# Editing a nanobody against a dehydrogenase domain protein

The surface this nanobody covered combined several helices, a short strand and the loops between them, with hydrophobic side chains set among charged ones. It belonged to a D-isomer specific 2-hydroxyacid dehydrogenase catalytic domain-containing protein from Actinomycetota.

Target sequence: MSVVAYAPDLIDRSKLSAAAPELRFVNRPGDLAAAAVGAELVVVDLARPGVLEVLAEVTAVARVIGFGSHVDRATLEQADAAGCEAMPRSQFFRSLGELLSP

Starting nanobody: EVQLVESGGGLVQPGGSLRLSCAASRFTSSIKYMYWVRQAPGKGLEWVSEINVLGGFTKYPDSVKGRFTISRDNAKNTLYLQMNSLRPEDTAVYYCAAAKRKPRSPTDSNFDYRGQGTLVTVSS

Folding the sequences together gives this model.
């Protein structure tokens, strides 16, 4: 499965790489839409500045899963409204193998 | 395996209300979205409600917005659809559905699980 991710946290990146060794990271939210072309899945850290602003463009071309704080309901709701599959961080990492499997 | 069973359908007069229930035999953490969809006689499927299971966020098409409300009772593994101000055009078989990922289109019949349906008839 071709996966693109924006997740700057080093521990998060390690978990993502372990679950999907061929996963490709982008370094800026502004690069997501271009990198999403042809990707089967895009994964985003919703807590990072700039991510919410680009979600509509990215969801137009790829499936997007976003993870964020379970107490930041406004961010999760805004991401879901933009077409992103928004979920709490703990749920995302608990389900990681299932989510990133073809 | 997840089984979904709808109930609460029936005959109601225009302007009336009904509450539909959808009992899940088990709720798995892999289910991310649940839906009510309906099929009127001779028509295709039409979504009428969506809920993001993890965040509780809801969506409705304009045709039912303000009249229909989706909700869940996690303790009872039950999904509800409260339907108010019913109109004859709401007459349909109503299905509960569940998905492991957000469908590309809510009218997409590629839900992972769907019940057998419950008939709602709105007629004077």
């Amino acid at each position: 499965m071709s996966v693109v991710a924006y997740a700057p946290d080093l521990i998060d990146r390690s978990k993502l790489s372990a679950a999907a060794p061929e996963l490709r990271f982008v370094n800026r939210p502004g690069d997501l839409a271009a990198a999403a072309v042809g990707a089967e899945l895009v994964v985003v850290d919703l807590a990072r500045p700039g991510v919410l602003e680009v979600l509509a463009e990215v969801t137009a071309v790829a499936r997007v899963i976003g993870f964020g704080s379970h107490v930041d309901r406004a961010t999760l709701e805004q991401a879901d409204a933009a077409g992103c599959e928004a979920m709490p961080r703990s749920q995302f990492f608990r389900s990681l193998g299932e989510l990133l499997s073809p | 395996e997840v089984q979904l069973v709808e109930s609460g359908g029936g005959l109601v007069q225009p302007g009336g209300s009904l509450r539909l229930s959808c009992a899940a035999s088990r709720f798995t953490s892999s289910i991310k979205y649940m839906y009510w969809v309906r099929q009127a006689p001779g028509k295709g499927l039409e979504w009428v409600s969506e809920i993001n299971v993890l965040g509780g966020f809801t969506k409705y098409p304009d045709s039912v917005k303000g009249r229909f409300t989706i909700s869940r009772d996690n303790a009872k593994n039950t999904l509800y659809l409260q339907m108010n101000s019913l109109r004859p055009e709401d007459t349909a078989v109503y299905y509960c559905a569940a998905a492991k990922r957000k469908p590309r289109s809510p009218t997409d019949s590629n839900f992972d699980y769907r019940g057998q349906g419950t008939l709602v008839t709105v007629s004077s």

All structures and binding outcomes here were computed, not measured. Each design was made from, and compared with, the best so far, called the reference. Edits were always to the binder, and numbering is sequential along each chain rather than by an antibody scheme.

## 1. E to R at position 50

Changing E to R in CDR2 was computed to be unfavorable. Binder E50 sat near the like-charged target D80, so arginine might have seemed a natural partner, yet the complex could no longer be modelled with confidence. The starting nanobody remained the reference.

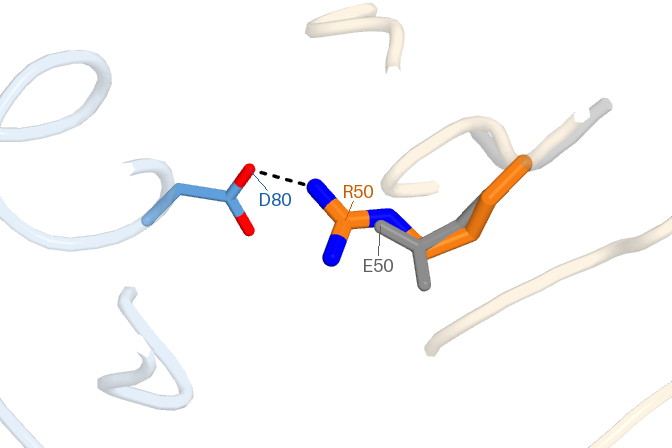
E to R at position 50 beside target D80, with the old side chain gray, the new one orange and target residues blue. Each close-up shows one of several predicted models, with close polar atoms joined by dashes; the discussion ignores those that don't recur across predictions.

## 2. S to D at position 29, G to L at position 55

Predicted binding was far stronger with this pair, which became the reference. In CDR2, L55 kept glycine's backbone hydrogen bond to target R73 and added packing against target L76, A86 and P88, although binder N52 lost its hydrogen bond to the A86 backbone. In CDR1, S29 had grazed target Q91, while D29 made no lasting contact. Leucine covering a hydrophobic patch was the likelier cause, but neither edit was tried alone.

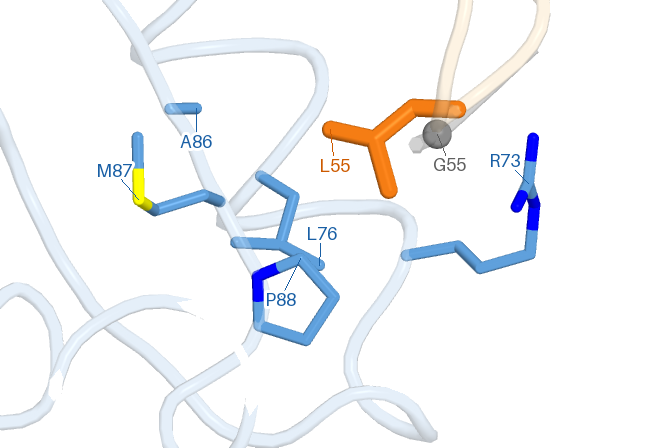
G to L at position 55, with target R73, L76, A86 and P88.

## 3. Y to I at position 33, F to Y at position 57

This design scored far below the reference. Y33 in CDR1 had hydrogen-bonded to target D80 and rested against E85, while F57 in CDR2 lay across target R73, L76, E77 and D80. No reliable pose emerged, so losing one ring could not be separated from adding a hydroxyl to the other.

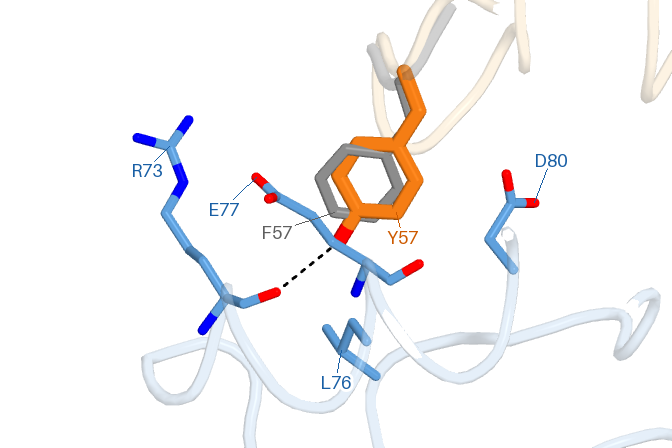
F to Y at position 57, with target R73, L76, E77 and D80.

## 4. K to R at position 32

This CDR1 edit was predicted to strengthen binding and was carried forward. Lysine had only brushed target Q91, whereas arginine formed a salt bridge with target E98. Its longer reach and broader charged tip probably made that pairing possible.

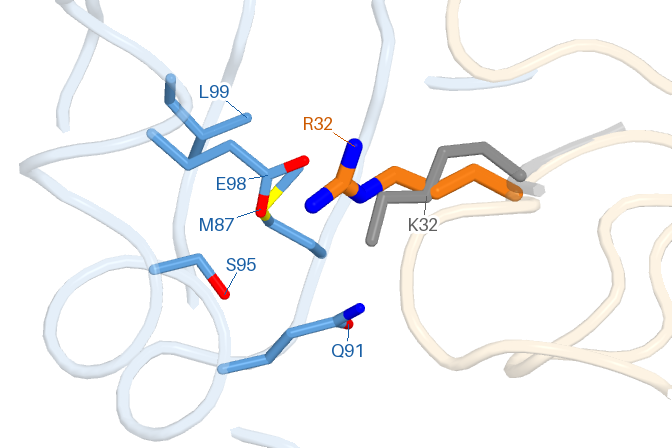
K to R at position 32, with target Q91, S95 and E98.

## 5. L to Y at position 54, F to K at position 57

Computed binding went down sharply with these CDR2 edits. Binder L54 had nestled against target P88 and Q91, and F57 against the helix carrying target L76. A bulkier ring and a charged chain may have suited those surfaces poorly, but the new pose was too uncertain to tell.

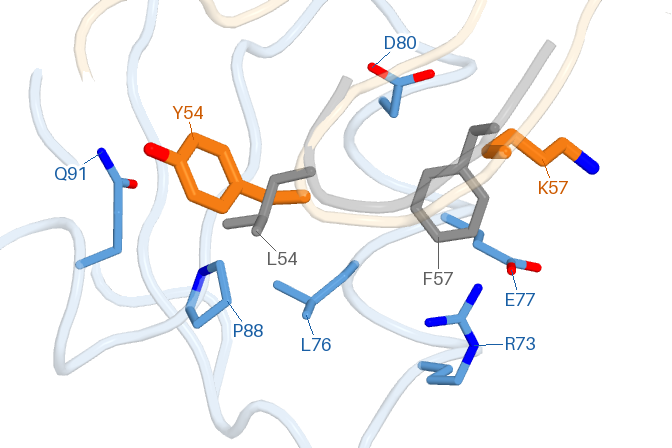
L to Y at position 54 and F to K at position 57, with target L76, E77, P88 and Q91.

## 6. Y to N at position 33, F to M at position 57

The pair was computed to be strongly unfavorable. In the current reference, binder Y33 leaned on target E85 without its earlier hydrogen bond, and F57 still covered the target helix. Replacing both rings left no trustworthy pose, perhaps because their flat packing faces were gone.

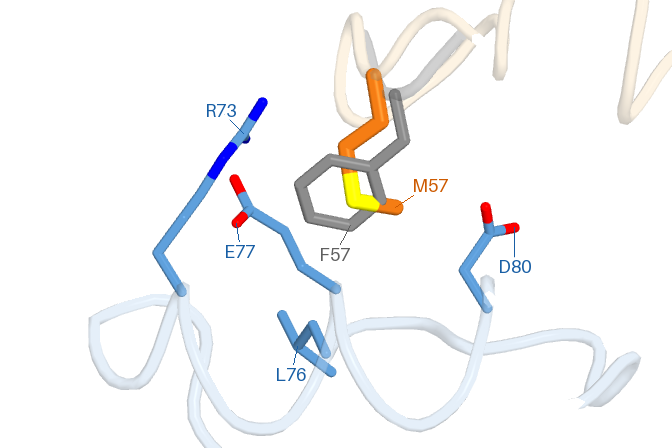
F to M at position 57, with target R73, L76, E77 and D80.

## 7. N to Y at position 110

Predicted binding was essentially unchanged, and the edit was not kept. Neither side chain at this CDR3 position held a steady contact with the target, so the ring apparently had nothing to engage.

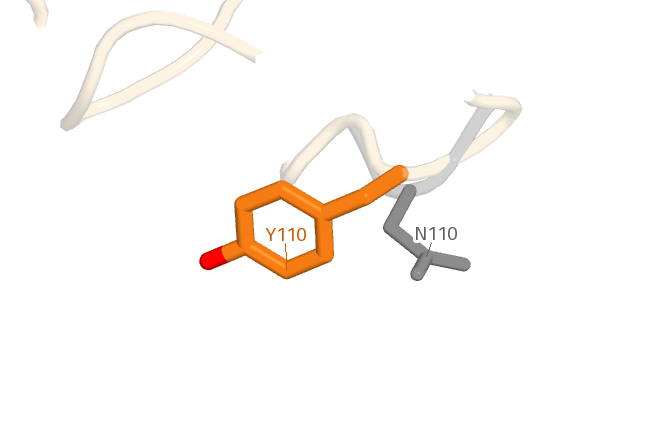
N to Y at position 110, with no target residue close enough to draw.

## 8. F to S at position 57

Serine was predicted to weaken binding. Phenylalanine's broad contact with the target helix shrank to a light touch on D80. Binder L54 and L55 also came away from target P88, and L55 from A86, although binder Y33 regained its hydrogen bond to target D80. The ring seemed to help seat its CDR2 neighbors.

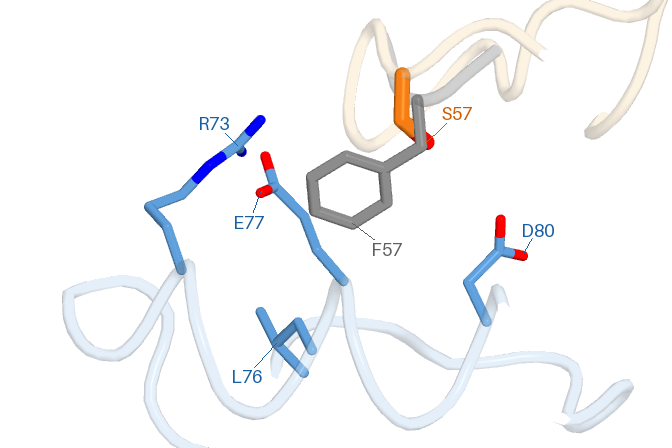
F to S at position 57, with target R73, L76, E77 and D80.

## 9. P to R at position 103

Computed binding went up, making this the reference. Neither residue at this CDR3 position contacted the target consistently. However, binder K102 gained a hydrogen bond to the backbone of target D80, while binder N52 lost its bond to D80. Removing the rigid proline may have let the loop settle differently.

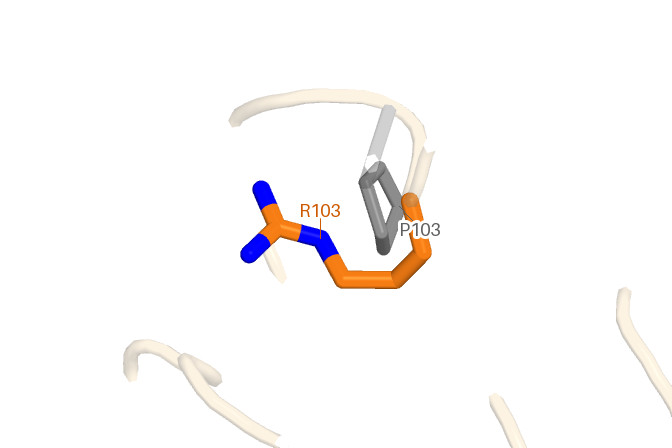
P to R at position 103, with no target residue close enough to draw.

## 10. R to L at position 101

This CDR3 edit scored below the reference. Leucine kept arginine's packing against target R63 without the like charge, but binder R32 then sat near R63 instead. Binder R104 also left target A62, while binder K59 gained a hydrogen bond to the backbone of target A81. The repulsion may simply have moved.

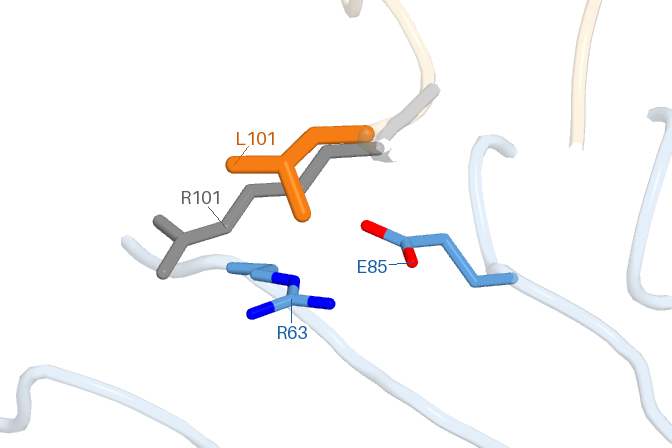
R to L at position 101, with target R63 and E85.

## 11. R to K at position 32, Y to A at position 33

Predicted binding was far weaker. K32 gave up the salt bridge to target E98 and only skimmed E85, and A33 lost tyrosine's packing on that glutamate. New contacts from binder N52 to target D80 and binder L54 to target M87 apparently could not compensate.

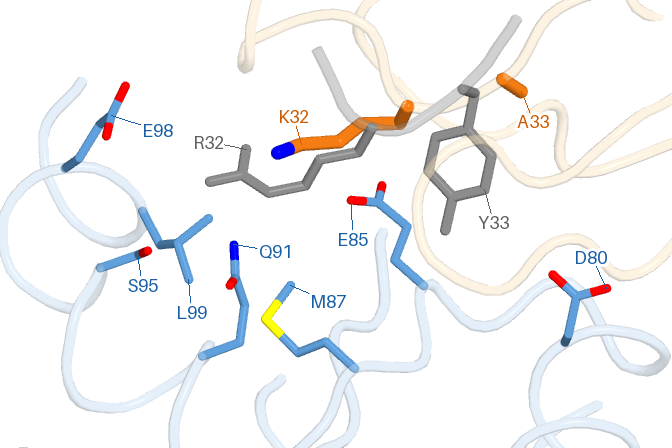
R to K at position 32 and Y to A at position 33, with target D80, E85 and E98.

## 12. L to F at position 55, R to T at position 104

Together these edits were computed to be unfavorable. F55 kept most of leucine's contacts but lost target A86. In CDR3, R104 had hydrogen-bonded to the backbone of target T59 and lain against A62, whereas T104 scarcely reached target G83. Binder L54 also left target Q91, while binder K102 added packing on target D80. Either edit could have been responsible.

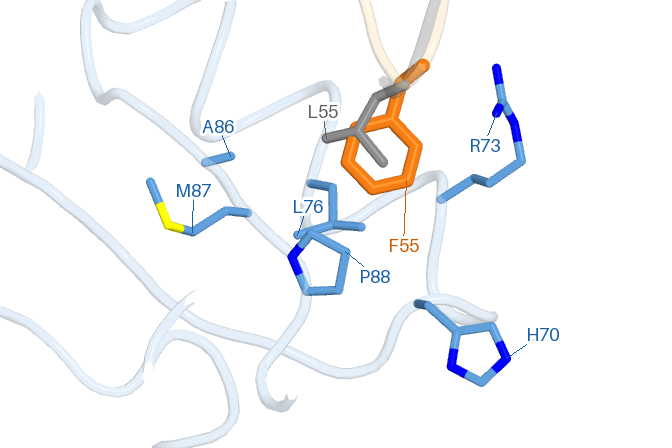
L to F at position 55, with target R73, L76, A86 and P88.

## 13. L to W at position 54, K to M at position 59

Computed binding went down with this CDR2 pair. W54 held target Q91 but lost P88, and M59, like lysine, stayed at the fringe near target D80 and A81. Binder N52 recovered its hydrogen bond to D80. Tryptophan may have been too bulky, though its effect was not isolated.

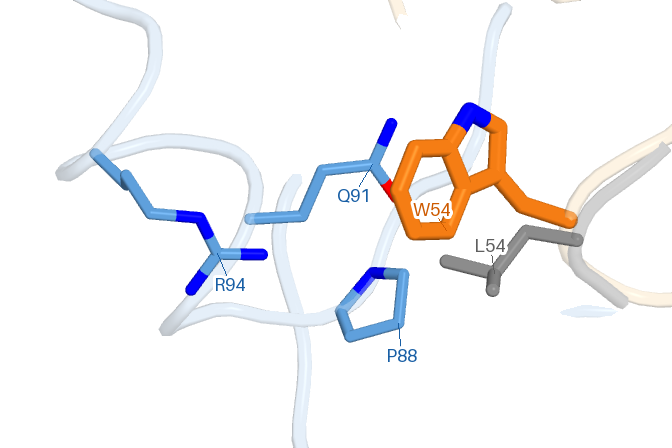
L to W at position 54, with target P88, Q91 and R94.

## 14. Y to T at position 33

Threonine was predicted to weaken binding greatly. The packing against target E85 vanished, as did the salt bridge between binder R32 and target E98, although binder N52 bonded to target D80 again. The ring may have both covered E85 and steadied its neighbor.

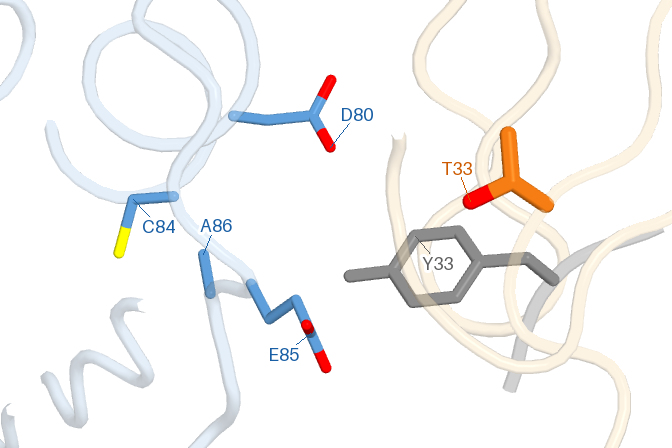
Y to T at position 33, with target D80, C84, E85 and A86.

## 15. Y to H at position 33

Histidine scored below the reference. It made only glancing contact with target E85, while binder N52 regained its hydrogen bond to target D80. A smaller, more polar ring seemed to replace tyrosine only in part.

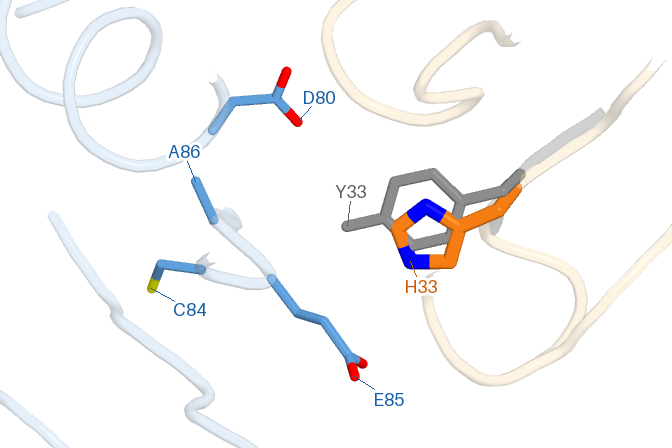
Y to H at position 33, with target D80, C84, E85 and A86.

## 16. F to E at position 57, R to W at position 104

Predicted binding was much weaker. Of phenylalanine's partners, E57 kept only target E77, now a like charge, and binder L55 lost target A86 and P88. W104 lay against target A62 and R63 but lacked arginine's hydrogen bond to T59. Binder Y33 and N52 gained hydrogen bonds to target D80. An acid facing an acidic helix was a plausible cause, though both edits may have contributed.

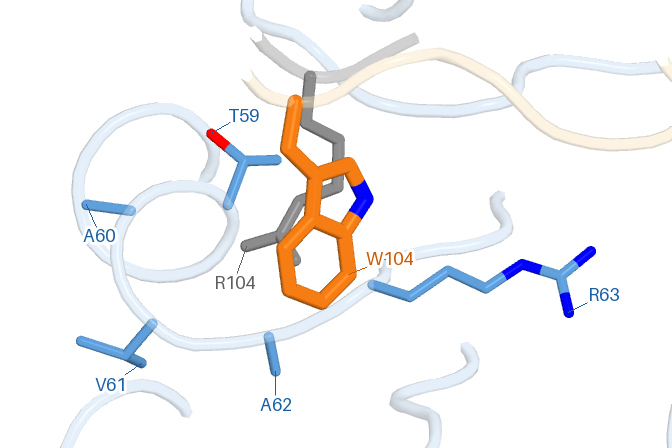
R to W at position 104, with target T59, A62 and R63.

## 17. N to S at position 52

This CDR2 edit scored about level with the reference and was set aside. Asparagine by then only brushed target D80 and A86, so little seemed lost when serine made no stable contact.

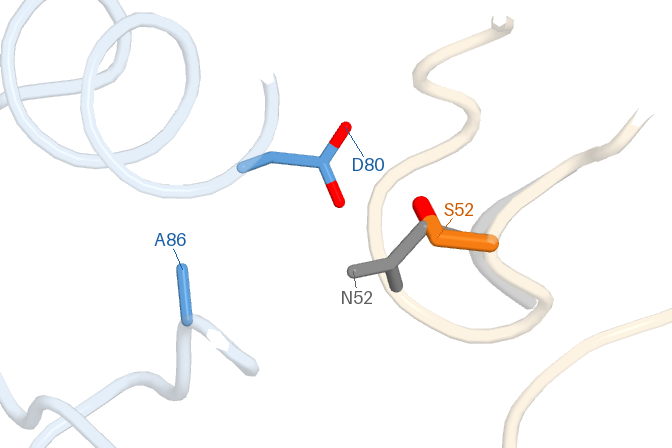
N to S at position 52, with target D80 and A86.

## 18. Y to F at position 33

Computed binding held roughly steady, and tyrosine stayed. Phenylalanine preserved the packing against target E85, suggesting that the ring mattered more than its hydroxyl.

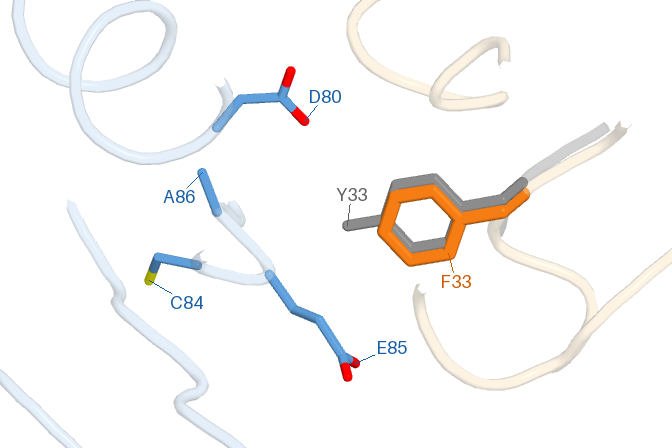
Y to F at position 33, with target D80, C84, E85 and A86.

## 19. R to L at position 103

Leucine was computed to be about neutral, so arginine remained. Neither engaged the target steadily. This fitted the idea that the gain in design 9 came from removing proline rather than adding charge.

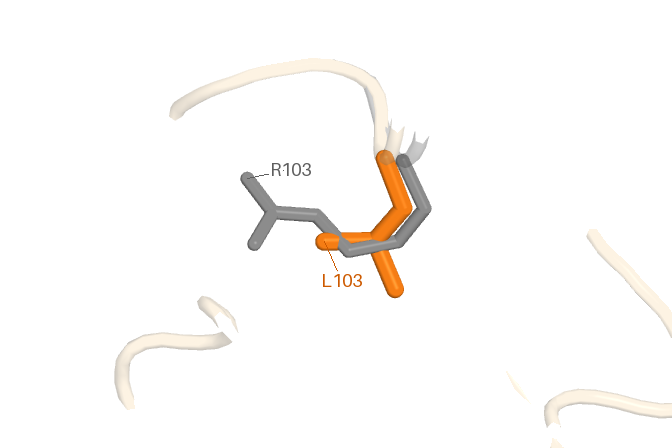
R to L at position 103, with no target residue close enough to draw.

## What this target wants from a binder

Design 9 was the best overall, with a confidently modelled interface and far stronger predicted binding than the start. It carried S to D at position 29, K to R at position 32, G to L at position 55 and P to R at position 103.

Final nanobody: EVQLVESGGGLVQPGGSLRLSCAASRFTDSIRYMYWVRQAPGKGLEWVSEINVLLGFTKYPDSVKGRFTISRDNAKNTLYLQMNSLRPEDTAVYYCAAAKRKRRSPTDSNFDYRGQGTLVTVSS

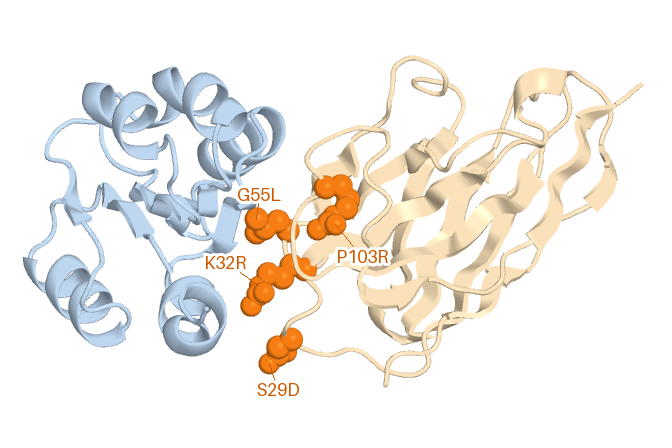
The final complex, with the target pale blue, the binder pale orange and side chains that differ from the start as orange spheres.

The predictions favored a hydrophobic CDR2, with leucines at 54 and 55 around target P88 and phenylalanine at 57 across the helix from target R73 to D80. In CDR1, they favored arginine at 32 to reach target E98, and tyrosine or phenylalanine at 33 to cover target E85. In CDR3, arginine or leucine at 103 served about equally. Binder K102, never edited, formed a salt bridge with target D80, and binder R104 reached the backbone of target T59.

The predictions argued against smaller, polar side chains at 33 and 57. Larger rings at 54 or 55 and replacements at 104 also fared poorly, though only paired edits tested them. Like charges near the target proved a poor guide: the edits that removed them at binder E50 and R101 both weakened predicted binding.